Nanobody design against a bacterial SH3 domain

A loop threonine, flanked by a serine and a leucine, offers a hydroxyl, a methyl group and a backbone within one small patch of this site. The target is an SH3 domain-containing protein from Pseudomonadota, and the binder is a 120-residue nanobody. Every structure and every statement about binding here comes from computation, with no experimental measurement behind it.

Target sequence: MSAIIKSFLAKYKLTNLAAALVWVVLPLTAQADSGHQAQTNKDAIVRSCPNRLCPVVQTLPKGIKFSWVLAKNGFVNIADSTLWVATTDIK

Starting nanobody: QVQLQESGGGLVQPGGSLRLSCAASGSSLKIIENGWYRQAPGKQREQVATIFMNGYPKYADSVKGRFTISRDNAKNTVYLQMNSLKPEDTAVYYCNAIYFTSGSGVEQSWGQGTQVTVSS

This is the structural model for those sequences.
Amino acid sequence: MSAIIKSFLAKYKLTNLAAALVWVVLPLTAQADSGHQAQTNKDAIVRSCPNRLCPVVQTLPKGIKFSWVLAKNGFVNIADSTLWVATTDIK
Amino acid sequence: QVQLQESGGGLVQPGGSLRLSCAASGSSLKIIENGWYRQAPGKQREQVATIFMNGYPKYADSVKGRFTISRDNAKNTVYLQMNSLKPEDTAVYYCNAIYFTSGSGVEQSWGQGTQVTVSS
């Protein structure tokens, strides 16, 4: 679990760079965390499943912080729940 | 923090019914989602039913048509009505809540669990 999470964090950091000009593969074995931290970068649509056609169940304002572990179809699962938000809506 | 307490579990015969309750308490109850999950011995915990703040429910395929999730906002209590119970429904049932924190975050709390046993 931790190794997959650490690898995903490094990859995710690279994809979240605004300029996308620098690919930084950090050798940093950060303190073991059980998941990723994200923050909404806009008012974010939250859906009941990881698909753009799934029902909208909530909207999160910009700036909401949450943890996630699971990702599917370009969505992340909020706080190990049944709530999904597009990766384009978070940083 | 939100604290959760399940109740209503017990021993029931196949075909019987039970109603589980999950009471929420705490200093700030801005709940986004409530859920019921279950874990049988030797198995991973699985989603059973969830209810979003807008009232939309979601069910696992194995319980559709038999279980109903509902919420009483005045009591901050979520219910799971379980009908037509089968031996394979035997598990510890946990409730959870996903909620806004005072620090502009979203967090999760779990209850301690209540045992449901379906046996003749």

Numbering is sequential along each chain, not an antibody scheme. The threonine is target Thr82. At the start, binder Glu33 in CDR1 hydrogen-bonds to it, while Thr50 and Phe52 in CDR2 rest against it. In CDR3, binder Ser104 and Val106 pair backbone to backbone with Lys65, on a target strand. Each design is built on and compared with the reference, meaning the best design so far, initially the starting nanobody.

The first design combines F52L in CDR2 with Q108Y in CDR3, and predicted binding is weaker. In the reference, binder Phe52 lies against target Ser48, Val57, Thr82 and Leu83, and binder Gln108 hydrogen-bonds to the backbone of target Ala79. The variant yields no reliable pose, so its contacts are unknown and neither replacement can be singled out.

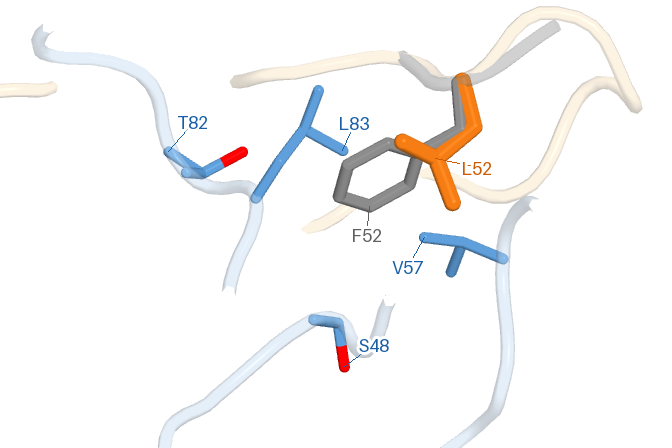
F52L laid onto the earlier pose near Ser48, Val57, Thr82 and Leu83, with the old side chain gray, the new one orange and target residues blue. In every panel, a dashed line is a polar contact in that particular model; the text counts only contacts that most of the models share.

V106I in CDR3 comes out far ahead in the prediction. Valine's side chain meets only target Ile78, whereas isoleucine also reaches Leu60, Ile64 and Phe66 and keeps the backbone pairing with Lys65. The added carbon probably fills a hydrophobic hollow, while the retained beta branching suits an extended backbone. This design becomes the reference.

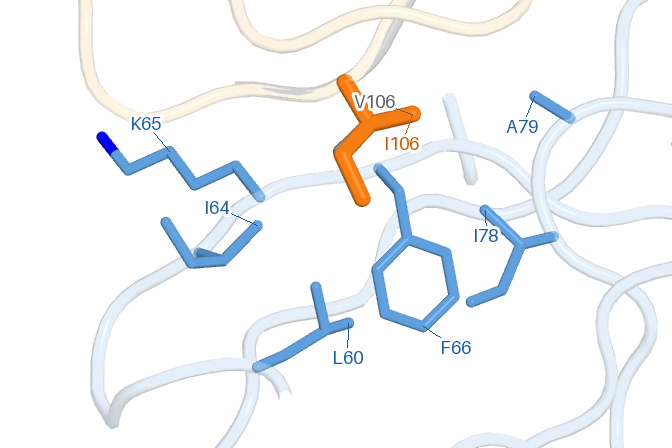
V106I among target Leu60, Ile64, Lys65, Phe66 and Ile78.

E33N in CDR1 is predicted to be strongly deleterious. Glutamate hydrogen-bonds to both the side chain and the backbone of target Thr82. Asparagine keeps the side-chain bond and a contact with Leu83, but loses the backbone bond and the packing on Thr82, and binder Ile32 slips off Leu83. The shorter, neutral amide seems unable to stand in for the carboxylate.

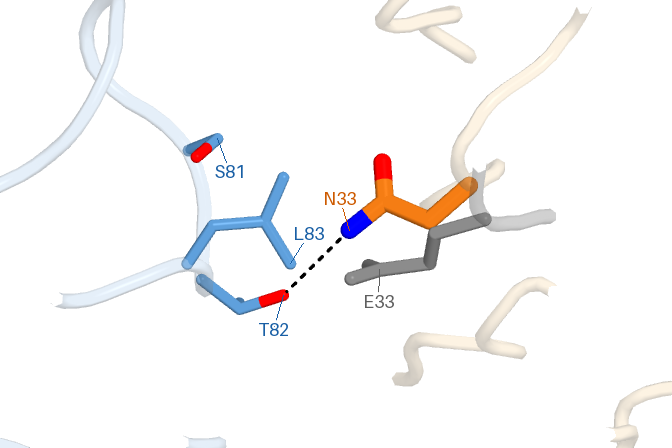
E33N beside target Ser81, Thr82 and Leu83.

With T50D in CDR2 and S104R in CDR3, predicted binding is much weaker. The reference has binder Thr50 against target Thr82 and binder Ser104 paired with the Lys65 backbone. No trustworthy pose emerges for the variant, and this design alone cannot show which new charge is responsible.

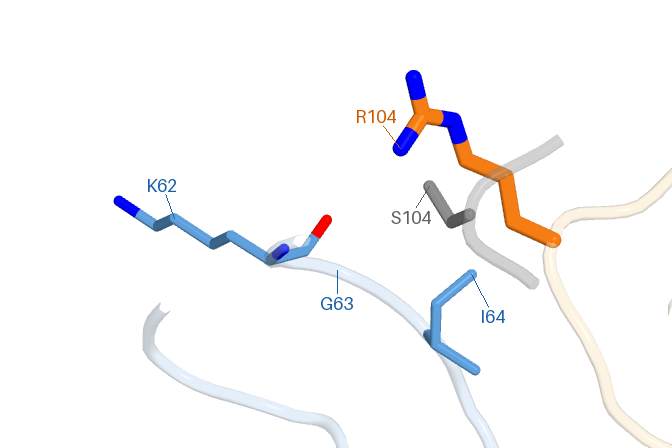
S104R near target Lys62, Gly63 and Ile64.

F52E comes out behind in the prediction. Glutamate gains a hydrogen bond to target Thr82 and still touches Val57 and Leu83, but gives up the ring's packing on Ser48 and Thr82. Binder Ile32 also loses target Gln58, and binder Tyr56 loses Pro55. A hydrogen bond apparently does not pay for putting a charge where an aromatic face covers partly nonpolar surface.

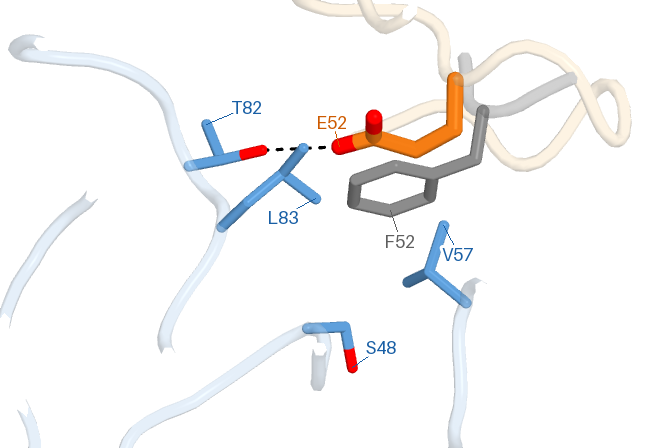
F52E with target Ser48, Val57, Thr82 and Leu83.

For Q108W, the prediction is much weaker binding. Glutamine lies by the target's Ala79 backbone, its hydrogen-bond partner at the start, and the tryptophan variant has no dependable pose. Since the design containing Q108Y also lacks one, a large ring may not fit here.

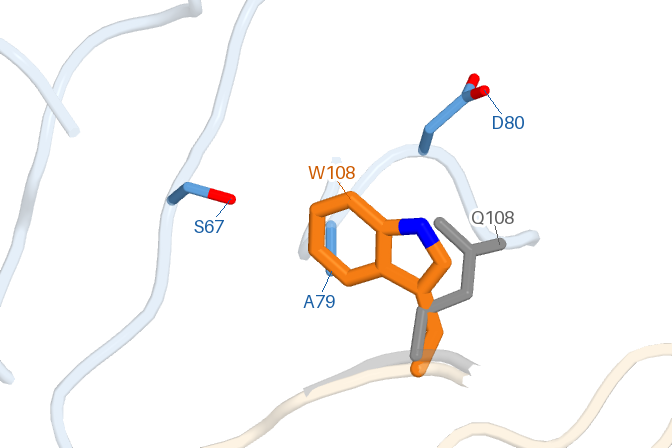
Q108W laid onto the earlier pose near target Ser67, Ala79 and Asp80.

F52Y is predicted to be beneficial. Tyrosine preserves phenylalanine's packing on target Ser48, Val57, Thr82 and Leu83 and adds a hydrogen bond to Thr82. Glutamate bonds to the same residue, so the comparison suggests that such a bond helps when the ring stays in place. Tyr52 joins Ile106 in the reference.

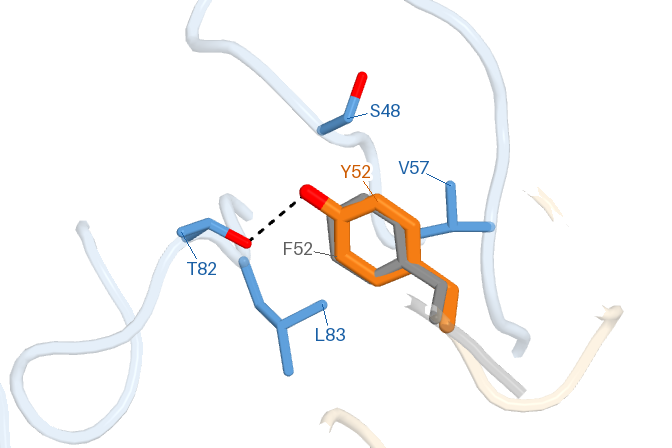
F52Y against target Ser48, Val57, Thr82 and Leu83.

S104R on its own is predicted to be neutral. Arginine keeps serine's backbone pairing with target Lys65, leans on Ile64 and hydrogen-bonds to the Lys62 backbone. These additions bring no clear gain, perhaps because fixing a long, flexible side chain has a cost. The result points to T50D as the likelier problem in the earlier pair, although the reference has since changed. Ser104 stays.

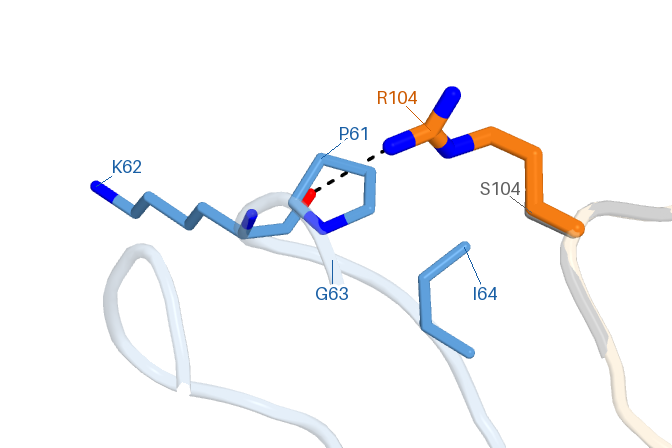
S104R alongside target Pro61, Lys62, Gly63 and Ile64.

I98V in CDR3 leaves predicted binding about the same. Both side chains rest on target Ser81, and binder Gln108 regains its hydrogen bond to the Ala79 backbone. Isoleucine's extra carbon appears to contribute little, and the reference is unchanged.

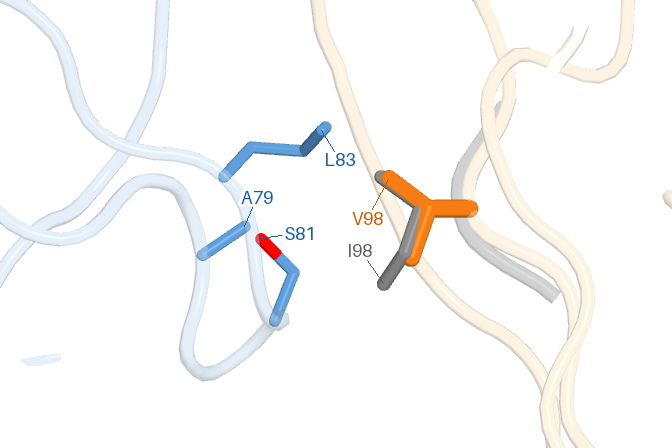
I98V near target Ala79, Ser81 and Leu83.

I32N in CDR1 falls far behind in the prediction. Isoleucine sits against target Gln58 and Leu83, whereas asparagine keeps only Gln58, now with a hydrogen bond. CDR2 picks up contacts, with binder Met53 meeting Gln58 and binder Asn54 meeting Val57 and bonding to the Val56 backbone. The contacts alone do not explain so large a drop, but a polar amide may be poorly suited to the edge of a hydrophobic patch.

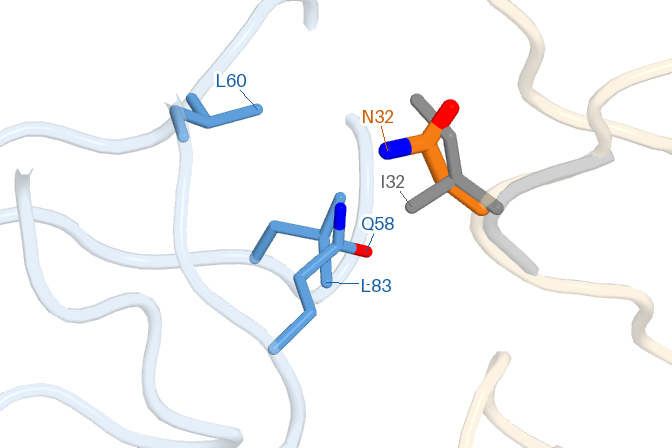
I32N near target Gln58, Leu60 and Leu83, with the old binder laid onto the new pose.

G105W in CDR3 gives stronger predicted binding. Glycine only grazes target Lys65, while tryptophan spreads over Gln37, Lys65 and Phe66. Elsewhere, binder Glu33 gains contact with Leu83 and binder Asn54 with Val57. The indole probably helps by covering surface that glycine leaves bare, and a lysine's long side chain is a common partner for such a ring. Trp105 is carried forward.

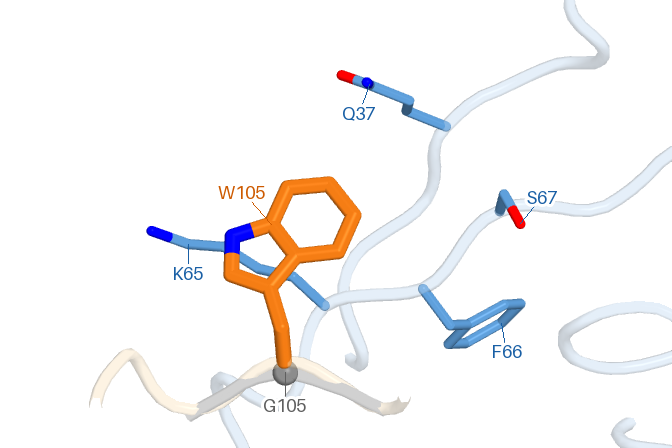
G105W with target Gln37, Lys65, Phe66 and Ser67.

Together, F100L and Q108A in CDR3 come out ahead in the prediction. Leucine keeps phenylalanine's contact with target Ile64 but not with Leu60. Alanine sits against Asp80, where glutamine by now only skims Ala79 and Asp80. Binder Asn96 gains a hydrogen bond to the Asp80 backbone, binder Ile98 reaches Asp80, and binder Glu33 reaches Ser81. Smaller side chains may let this target loop settle closer, but neither replacement is tested alone, so the credit belongs to the pair. Both enter the reference.

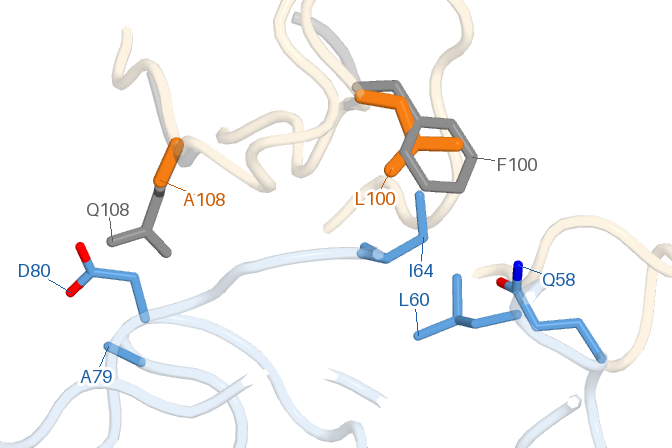
F100L and Q108A with target Gln58, Leu60, Ile64, Ala79 and Asp80.

M53S in CDR2 makes no appreciable difference to predicted binding. Methionine's packing on target Gln58 gives way to a hydrogen bond from serine, and binder Ile32 loses Leu83. Glutamine offers both a carbon chain and an amide, which may explain why either partner serves. Met53 is retained.

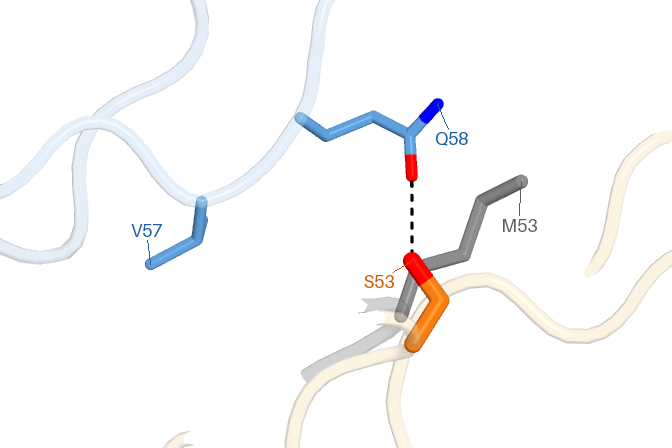
M53S beside target Val57 and Gln58.

Predicted binding is much weaker with I106W. Tryptophan keeps the Lys65 backbone pairing and touches target Leu60, Phe66 and Ile78, but trades Ile64 for Leu83, which binder Ile32 no longer reaches. That modest exchange hardly accounts for the size of the loss. More likely, a hollow that prefers isoleucine to valine is the wrong size or shape for a rigid indole.

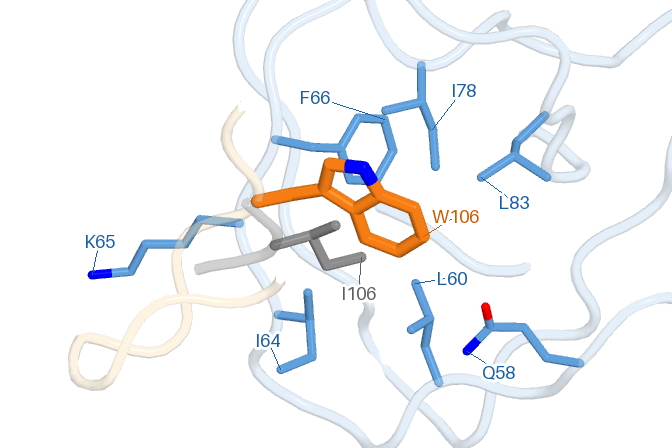
I106W among target Leu60, Ile64, Phe66, Ile78 and Leu83.

I32L is neutral in the prediction. Leucine keeps isoleucine's contact with target Gln58 and loses Leu83. Asparagine loses Leu83 too, so its penalty more plausibly reflects polarity than that particular contact. Ile32 stays.

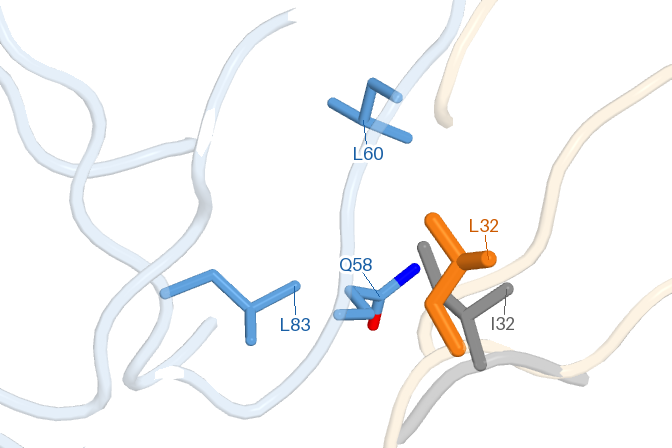
I32L near target Gln58, Leu60 and Leu83, with the old binder laid onto the new pose.

I98V, applied to the current reference, is again predicted to be neutral. Valine holds target Ser81 but not Asp80, and binder Glu33 loses Leu83. Neither contact seems essential, and the replacement is not kept.

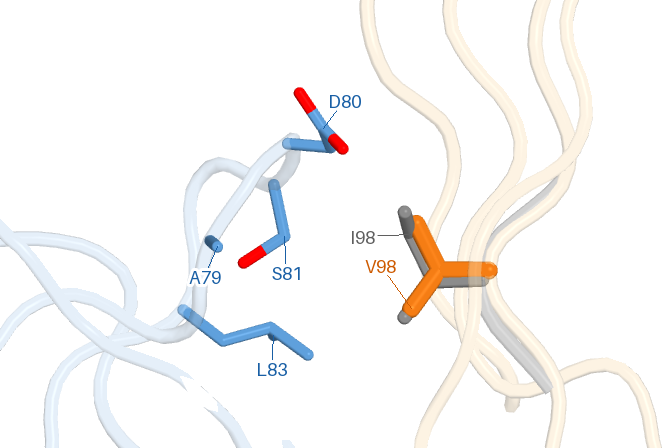
I98V with target Ala79, Asp80, Ser81 and Leu83.

Combining I32L with S104R leaves the prediction level with the reference. Leucine again touches target Gln58 without Leu83. Arginine keeps the Lys65 backbone pairing and adds Ile64, this time without a bond to Lys62. The pair behaves like each replacement alone and is not adopted.

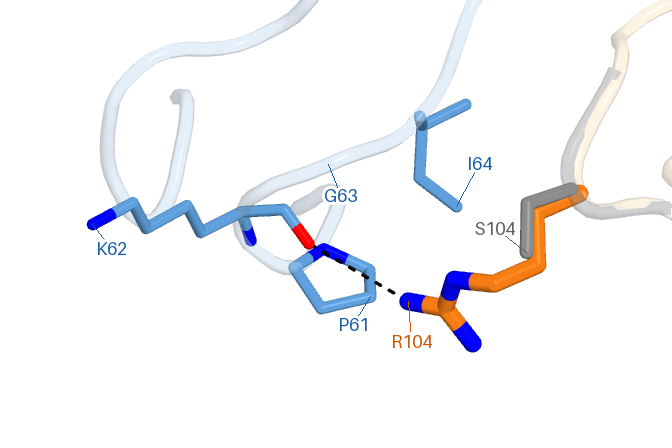
S104R near target Pro61, Lys62, Gly63 and Ile64.

The best design overall carries F52Y, F100L, G105W, V106I and Q108A. Its interface is modelled with confidence, and its predicted binding is much stronger than that of the starting nanobody.

Final nanobody: QVQLQESGGGLVQPGGSLRLSCAASGSSLKIIENGWYRQAPGKQREQVATIYMNGYPKYADSVKGRFTISRDNAKNTVYLQMNSLKPEDTAVYYCNAIYLTSGSWIEASWGQGTQVTVSS

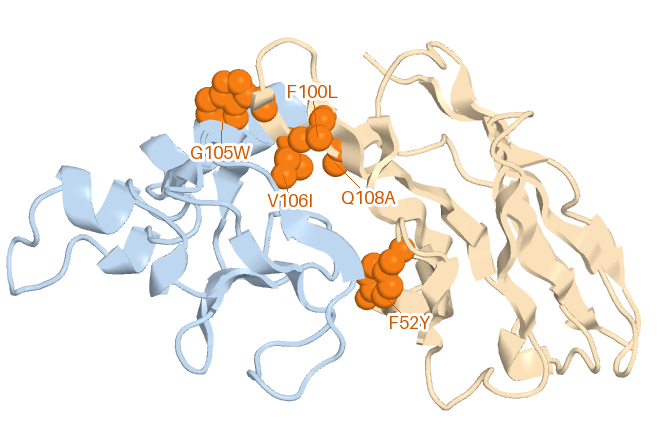
The whole final complex, with the target pale blue, the binder pale orange and side chains that differ from the start as orange spheres.

The predictions favor a binder that holds both the Lys65 strand and the Thr82 loop of the target. Along the strand, they favor backbone pairing from binder positions 104 and 106, isoleucine at 106 among target Leu60, Ile64, Phe66 and Ile78, and tryptophan at 105 over Gln37, Lys65 and Phe66. At Thr82, they favor glutamate at binder position 33 and tyrosine at 52, which supplies both a ring and a hydrogen bond. Position 32 is best kept aliphatic, and leucine at 100 with alanine at 108 is favored as a pair. Positions 53, 98 and 104 tolerate the alternatives tried, with no predicted gain. The predictions argue against asparagine at 32 or 33, glutamate at 52 and tryptophan at 106 or 108, and less certainly against aspartate at 50 and tyrosine at 108.